Tuning a minibinder against a Bacteroides DUF1871 family protein

The target is a DUF1871 family protein from Bacteroides, or possibly one domain of it.

Target sequence: MIKNEVITEIRTILIKDWDPLGIGANLNLGDEYDGYIGSIIHILMYSPSIESIISLLKKIEDEDMGIENTNTKYLYPIATKLMKIGEKFHI

The site consists of two stretches of the target. One runs through a loop from Leu21 to Leu29, mixing hydrophobic side chains with Asn26 and Asn28, and on to the acidic helix residues Asp31 and Glu32. The other runs from the acidic Asp62, Glu63 and Asp64 through Met65 into a loop at Gly66 and Ile67.

The starting binder has 88 residues: MPLAGAENLSPEEIEELRREAERLLANVPGVSPEEIERFVEEQSRRFPGDEELQDLFRKAREARRKGDIKLMKHLFRLFARVILKELQ

The predicted pose of the binder on its target:
Amino acid sequence: MIKNEVITEIRTILIKDWDPLGIGANLNLGDEYDGYIGSIIHILMYSPSIESIISLLKKIEDEDMGIENTNTKYLYPIATKLMKIGEKFHI
Amino acid sequence: MPLAGAENLSPEEIEELRREAERLLANVPGVSPEEIERFVEEQSRRFPGDEELQDLFRKAREARRKGDIKLMKHLFRLFARVILKELQ
């Protein structure tokens, strides 16, 4: 069972730290990244690694949003925060 | 949050705007980039005080200028989504 606090903390990281569309200040779009939370939780539950999270985020940027990034170093602190959520809540 | 400027629309105009926004969101990939751009340019002029819509419009135009058409379409669709949420 995943607590609502886990979902809220992941949403905040996606909006405040990742935010590849630059829309985090838009009050009507605060749930835009919610569709990805389940995939992140799945990684945290079954194959937790920094590299798996970075691969997921890069795939979303490239395939869903059309954002082409050749350097993924900026994703490491984001993936680190997400891994810490998994540890904090014993996922 | 209500759509800034919607108080100047009749109920019929609000329903037309809702229907058009819903049509654009529902008919992917059948809506041309030109049709999406026409819609968002019109609403941007109609609602110049809505900073959320203006920010999306500016980002989508920059994406088009750079040739990032997929990103441009994504941002224009978010524009329509904001319209629908603000009309609620």

All structures and binding changes here come from a model's predictions for each variant, and none is measured.

The binder meets the site with helix 3, which supplies Glu52, Leu56 and Lys59, and helix 4, which presents a face running from Lys70 to Glu86. Each variant is made from the best design so far, the incumbent, and compared with it.

Swapping leucine 78 to histidine and arginine 81 to methionine yields a much looser predicted binder. In the incumbent, Leu78 rests against the target's Ile23, Leu29 and Glu32, while Arg81 forms salt bridges with Asp31 and Glu32. The model cannot place the variant reliably. A polar ring on a greasy patch and the loss of a positive charge are both plausible causes, and this pair cannot separate them.

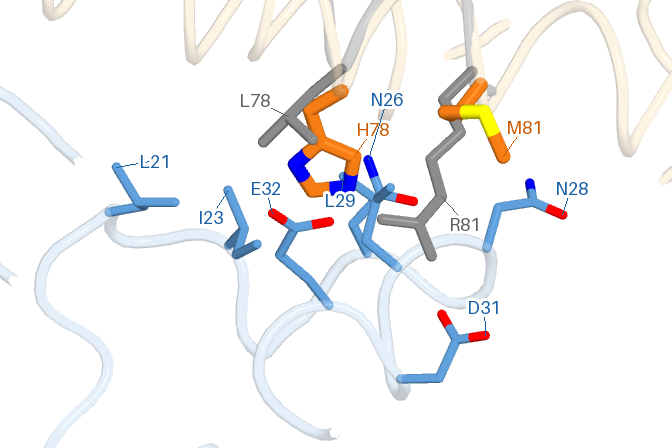
Leucine 78 to histidine and arginine 81 to methionine, laid onto the earlier pose, with old side chains gray, new ones orange, and target residues including Ile23, Leu29, Asp31 and Glu32 blue. These views use one predicted model apiece and draw its polar contacts as dashes; the text goes by what most predictions agree on, which may be fewer bonds.

With glutamate 52 swapped to isoleucine, affinity is expected to decrease. Glu52 lies against the target's Asn26 and hydrogen bonds to Asn28 and the backbone of Leu27. There is no trustworthy pose for the variant, but an isoleucine side chain cannot make those bonds, which is the likely cost.

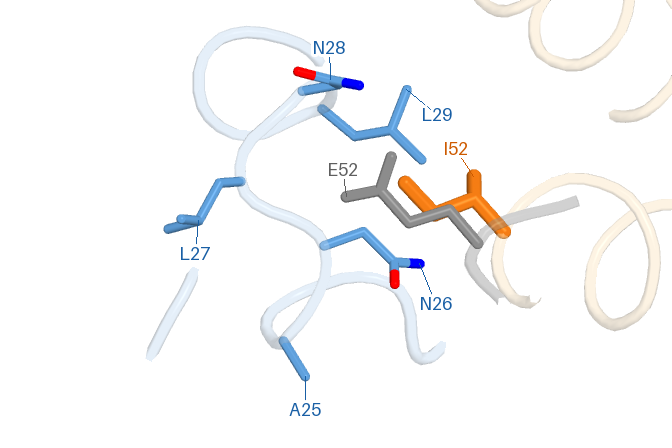
Glutamate 52 to isoleucine, beside the target's Asn26, Leu27 and Asn28.

Next is valine 82 to tryptophan, and binding drops, per the model. Val82 sits on helix 4 against the target's Asn28 and Leu29. The variant's placement is uncertain, so it is only an inference that the large indole ring lacks room against this loop.

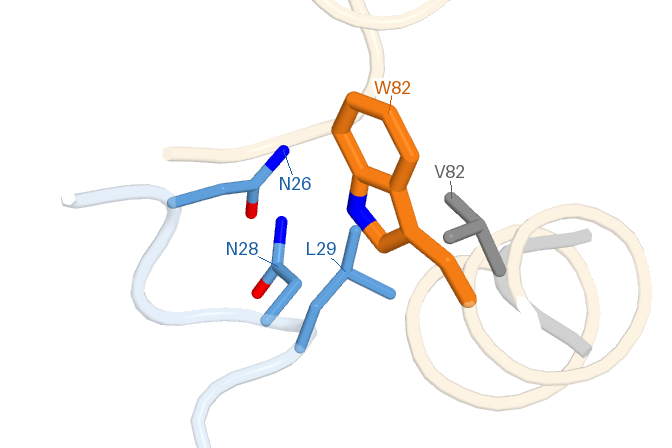
Valine 82 to tryptophan, near the target's Asn26, Asn28 and Leu29.

In the variant combining lysine 59 to tyrosine with valine 82 to isoleucine, the binder's predicted hold is much weaker. Lys59 normally touches the target's Gly22 and hydrogen bonds to its backbone. A rigid ring may be unable to copy that reach, and isoleucine may crowd the target's Asn28 and Leu29. With paired swaps and no dependable pose, neither can be singled out.

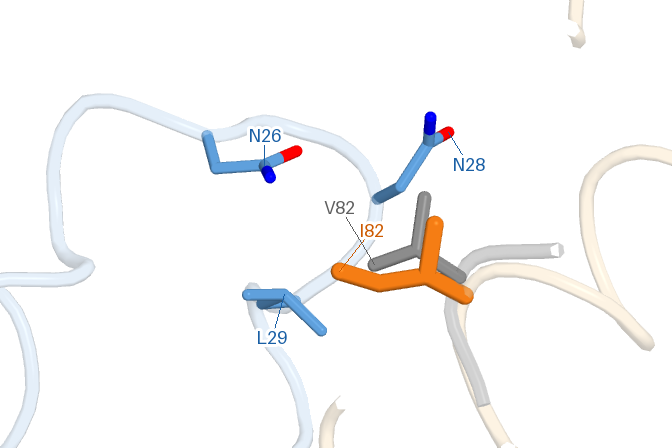
Valine 82 to isoleucine, with the target's Asn26, Asn28 and Leu29.

Leucine 78 to valine, applied alone, yields a looser binder in the model. The variant does not settle into a convincing complex. Valine is still hydrophobic, but it is shorter and less comfortable in a helix, which suggests that position 78 needs leucine's reach and shape to meet the target's Ile23 and Leu29.

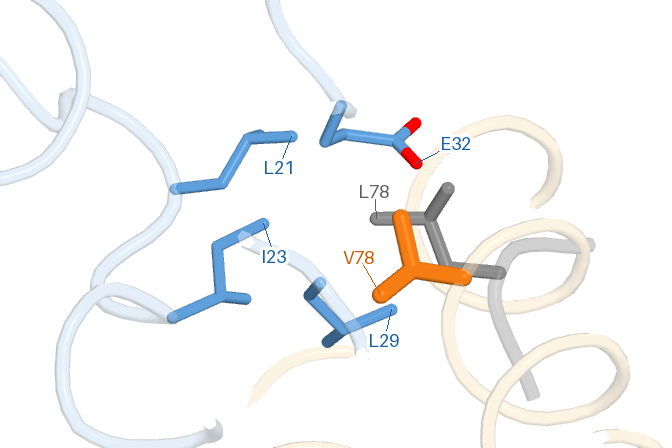
Leucine 78 to valine, facing the target's Leu21, Ile23, Leu29 and Glu32.

If the swaps are arginine 81 to tryptophan and glutamate 86 to phenylalanine, predicted affinity falls sharply. Arg81 pairs with the target's Asp31 and Glu32, and Glu86 hydrogen bonds to its Asn28. No reliable new contacts can be read, but aromatic rings are presumably poor substitutes for charged groups along such a polar edge.

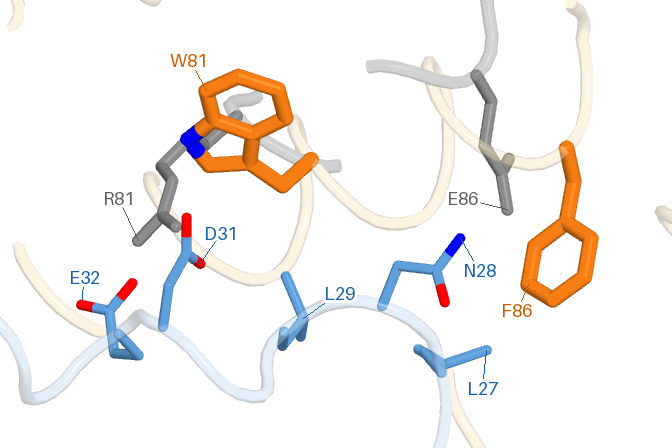
Arginine 81 to tryptophan and glutamate 86 to phenylalanine, near the target's Asn28, Asp31 and Glu32.

Try glutamate 52 to tyrosine with lysine 59 to histidine, and modelled binding drops steeply. Both original residues reach from helix 3 to the backbone of the target's loop, Glu52 at Leu27 and Lys59 at Gly22. The model finds no clear docking for the variant. Tyrosine and histidine can form hydrogen bonds too, so the geometry or charge of the originals probably matters.

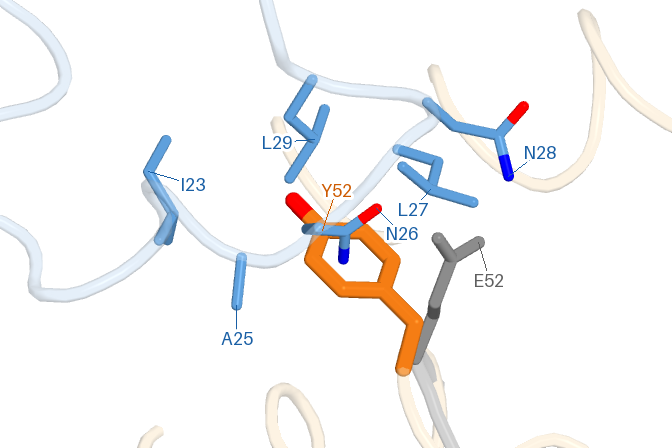
Glutamate 52 to tyrosine, laid onto the earlier pose beside the target's Asn26, Leu27 and Asn28.

In the glutamate 86 to aspartate variant, the computed hold on the target is weaker. The charge is preserved and the side chain is just one methylene shorter. That may put the target's Asn28 beyond hydrogen bonding range, though the pose is too uncertain to confirm it. The starting design is still the incumbent.

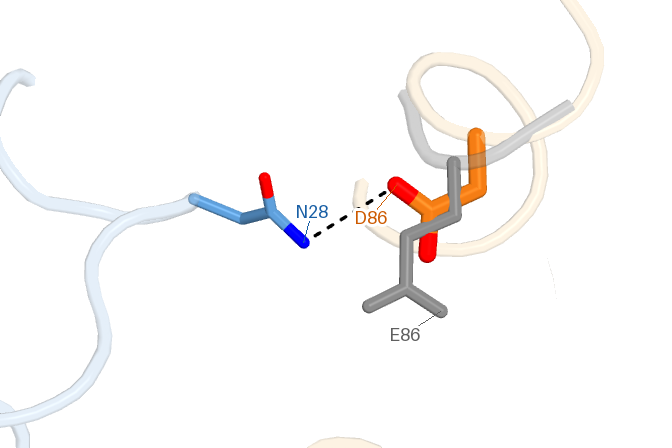
Glutamate 86 to aspartate, with the target's Asn28.

Arginine 61 to methionine yields a tighter predicted binder, which becomes the incumbent. Position 61 is on helix 3, but neither side chain makes steady contact with the target, so the contacts do not explain the gain. An effect on the binder's own packing is one possibility.

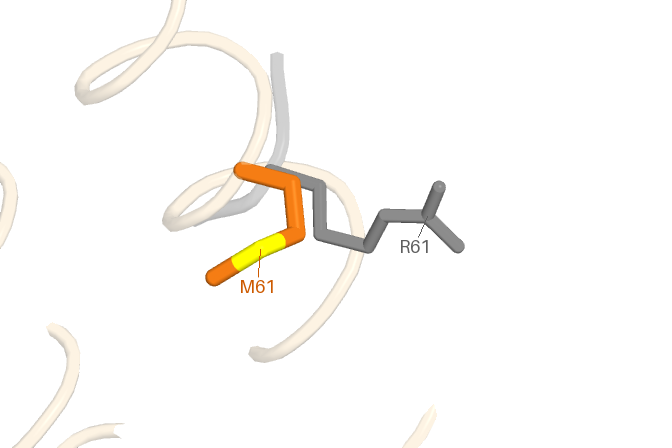
Arginine 61 to methionine, with no target residue close enough to draw.

When aspartate 68 to asparagine is added, affinity is expected to increase, and this swap is carried forward too. Asp68, in a binder loop, has no steady partner on the target. Asn68 lies against the target's Gly66 and hydrogen bonds to its backbone, while the binder's Leu71 loses its contact with Ile67. The amide can donate a hydrogen bond, and it also removes a negative charge near an acidic stretch of the target. Either could help.

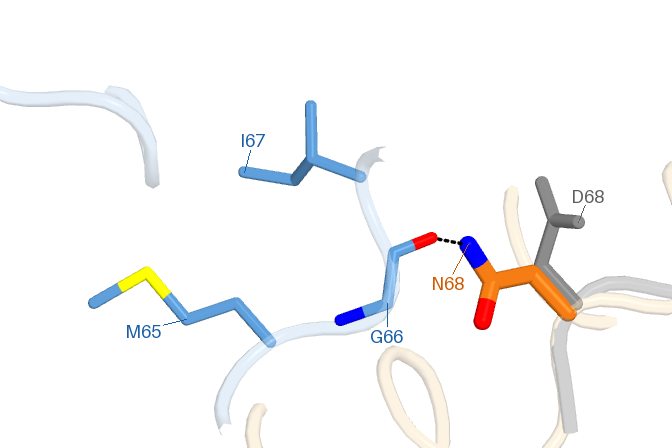
Aspartate 68 to asparagine, beside the target's Met65, Gly66 and Ile67.

Next is lysine 70 to asparagine, and binding drops, per the model. In the current incumbent, Lys70 hydrogen bonds to the backbone of the target's Glu63 and leans on Met65. Asn70 only grazes Met65 and Gly66. It seems too short to span the gap, and it gives up a charge that complements this region.

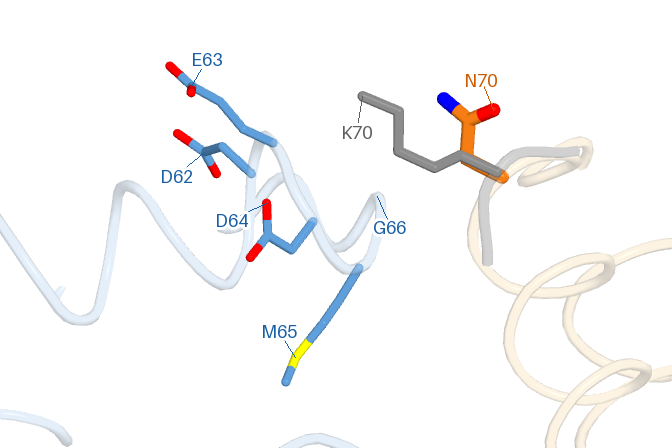
Lysine 70 to asparagine, near the target's Glu63, Met65 and Gly66.

In the variant with histidine 74 to valine and leucine 78 to tyrosine, the predicted hold is far weaker. His74 hydrogen bonds to the target's Glu32 and the backbone of Asp64, whereas Val74 offers only nonpolar contact with Leu21 and Met65. Tyr78 keeps the target's Leu29 and Glu32 but trades Ile23 for Leu21. Elsewhere, the binder's Glu52 gains packing against Leu27, while its Arg81 and Lys85 lose theirs against Leu29 and Asn28, respectively. Lost hydrogen bonds and a bulky ring nudging helix 4 could both contribute.

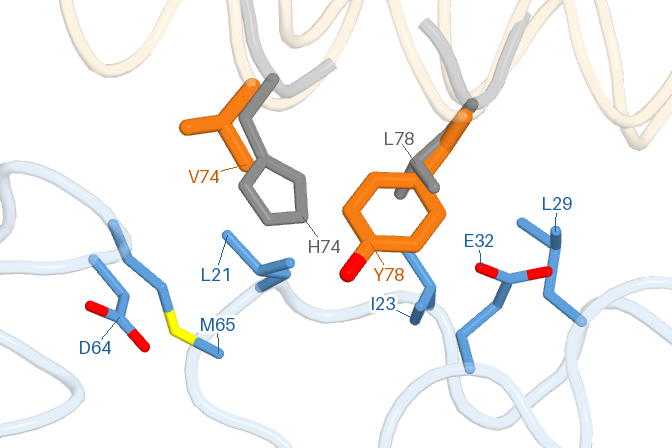
Histidine 74 to valine and leucine 78 to tyrosine, among the target's Leu21, Ile23, Leu29, Glu32, Asp64 and Met65.

Lysine 70 to arginine, together with arginine 81 to asparagine, yields a looser binder in the model. Arg70 still finds the target's backbone, now at Asp62, and touches Gly66 in place of Met65. Asn81 loses the salt bridges to the target's Asp31 and Glu32 and merely brushes Leu29. That looks like the larger loss, although the swaps are not tested separately.

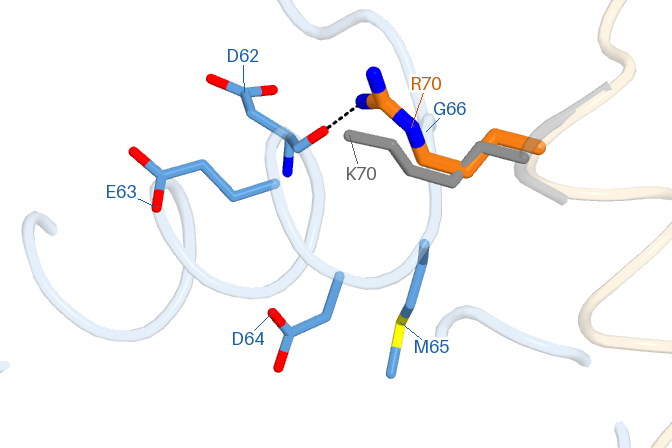
Lysine 70 to arginine, alongside the target's Asp62, Glu63, Met65 and Gly66.

With asparagine 68 swapped to tyrosine, predicted affinity stays about where it is, and the incumbent keeps Asn68. Tyrosine gives up the contacts with the target's Gly66 and rests on the target's own Glu68, while the binder's Leu71 regains Ile67. New packing may offset the lost hydrogen bond. Alternatively, the earlier gain at this position may come mostly from removing aspartate's charge, which both neutral residues do.

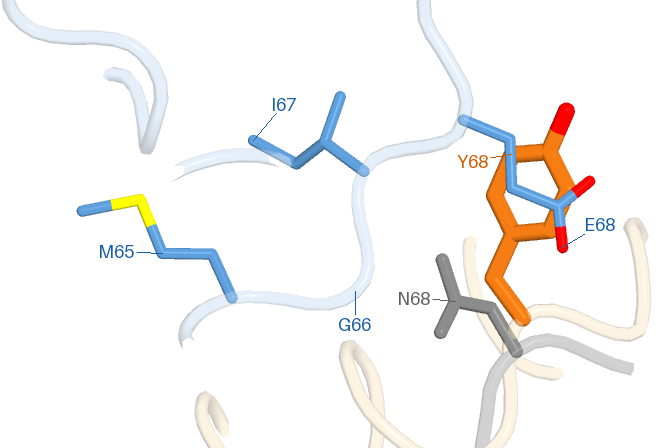
Asparagine 68 to tyrosine, near the target's Gly66, Ile67 and Glu68.

Try lysine 59 to phenylalanine, and modelled binding falls a long way. Lys59 lies against the target's Gly22 in the incumbent, and the variant has no credible pose. This time position 59 changes alone, and the result echoes the paired variants that put tyrosine or histidine there. A slender, flexible, positive side chain appears to suit this patch of backbone better than a ring does.

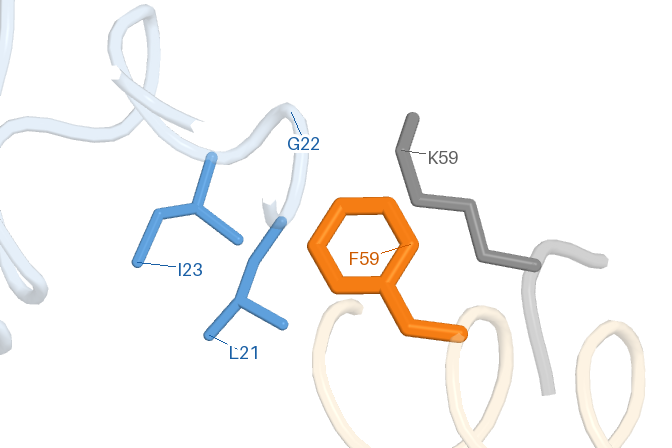
Lysine 59 to phenylalanine, by the target's Leu21, Gly22 and Ile23.

In the variant with histidine 74 to tyrosine and valine 82 to threonine, the predicted hold is stronger, and both swaps join the incumbent. Tyr74 keeps a hydrogen bond to the target's Glu32 and, though the bond to the Asp64 backbone goes, it nestles against Leu21, Glu32, Asp64 and Met65. It thus combines a polar tip with the kind of packing valine offers there. Thr82 stays against the target's Asn28, gives up Leu29 and adds a hydrogen bond to Asn26. Unlike tryptophan or isoleucine, threonine is about the size of valine, and it brings a hydroxyl to an asparagine-bearing loop. Both changes look useful, but the credit belongs to the pair.

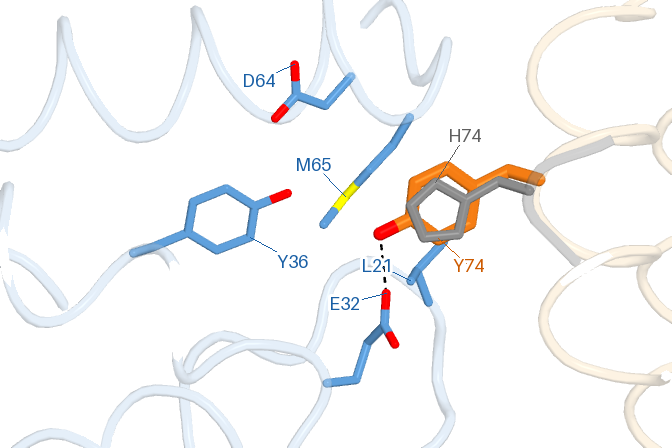
Histidine 74 to tyrosine, among the target's Leu21, Glu32, Tyr36, Asp64 and Met65.

Glutamate 37 to alanine yields a binder predicted to be about equivalent to the incumbent, so it is not kept. The position is on helix 2, and neither residue engages the target. The binder's Leu71 picks up a contact with the target's Met65, to no evident benefit.

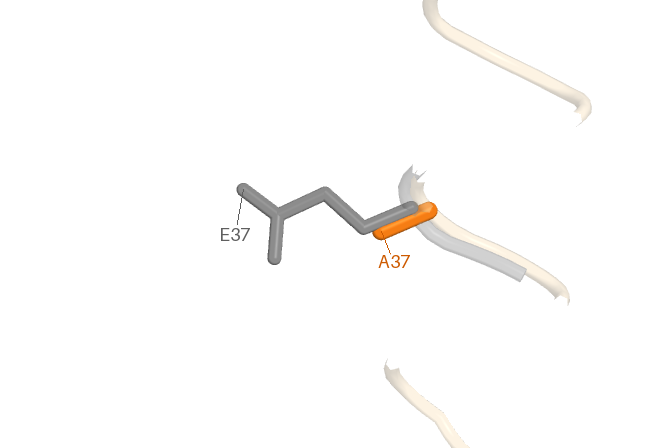
Glutamate 37 to alanine, with no target residue near enough to show.

Given glutamate 7 to glutamine and glutamate 12 to glycine, affinity is expected to stay put, and the incumbent stands. Position 7 is in a binder loop and position 12 is in helix 1. Neither has a steady target contact before or after, which fits the neutral result.

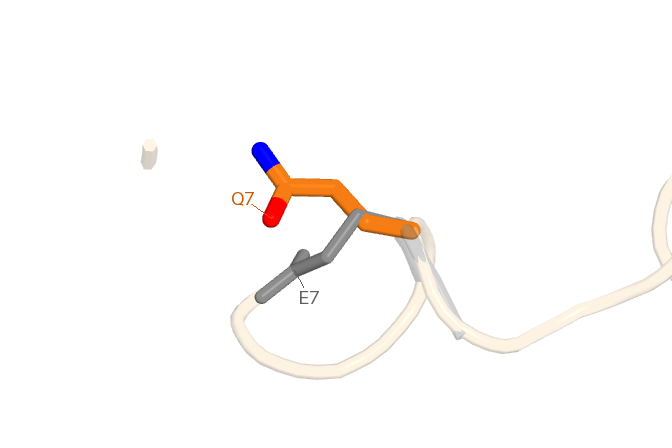
Glutamate 7 to glutamine, with no target residue in drawing range.

Next is arginine 64 to tyrosine, and binding holds steady, per the model, so the swap is left behind. Neither residue at this helix 3 position makes lasting contact with the target. The binder's Lys59 exchanges its packing on Gly22 for a hydrogen bond to the Leu21 backbone, and its Tyr74 gains a bond to the target's Tyr36. Extra hydrogen bonds in a modelled structure do not necessarily mean better predicted binding.

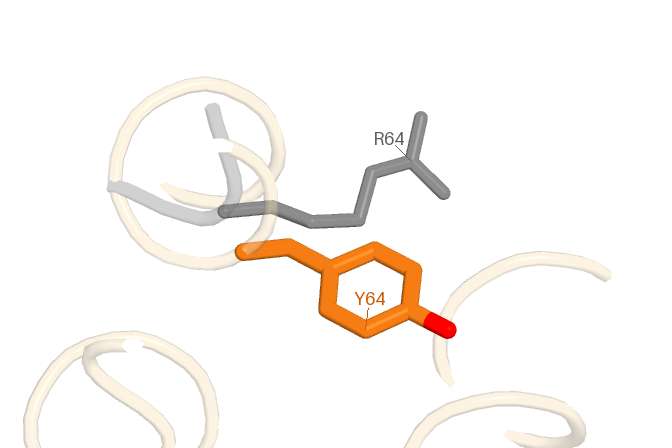
Arginine 64 to tyrosine, with no target residue close enough to appear.

The best design overall carries arginine 61 to methionine, aspartate 68 to asparagine, histidine 74 to tyrosine and valine 82 to threonine. Its predicted binding is far better than that of the starting design, and the model is confident in its interface.

Final sequence: MPLAGAENLSPEEIEELRREAERLLANVPGVSPEEIERFVEEQSRRFPGDEELQDLFRKAMEARRKGNIKLMKYLFRLFARTILKELQ

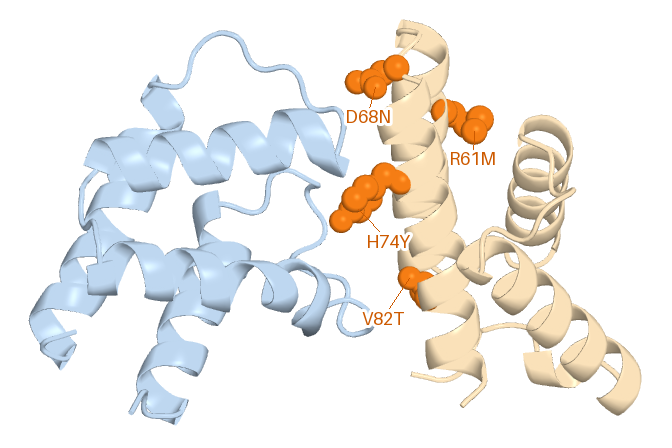
The whole final complex, with the target pale blue, the binder pale orange and the side chains that differ from the start as orange spheres.

For this target, the predictions favor a small hydrophobic center ringed by long polar side chains. The center is the binder's Leu78, against the target's Ile23 and Leu29, with the untested Leu56 and Leu71 adding packing. They favor Tyr74 and Thr82 as a pair: an aromatic hydrogen bond donor that spans both stretches of the site, and a small polar residue against the target's asparagines. Around these, the binder's Glu52 and Glu86 reach the target's Asn28, Lys59 and Lys70 reach exposed backbone, and Arg81 and the untested Lys85 supply positive charge at Asp31, with Arg81 also serving Glu32. A neutral residue is preferred to aspartate at binder position 68, and methionine to arginine at 61, the latter for reasons the contacts do not show.

The predictions argue against shortening the side chain at binder positions 70, 78 or 86, and against a ring at 59, a hydrophobic replacement at 52 or extra bulk at 82. Every variant that removes Arg81 also fares worse, though always alongside another swap, so keeping that charge is the cautious choice.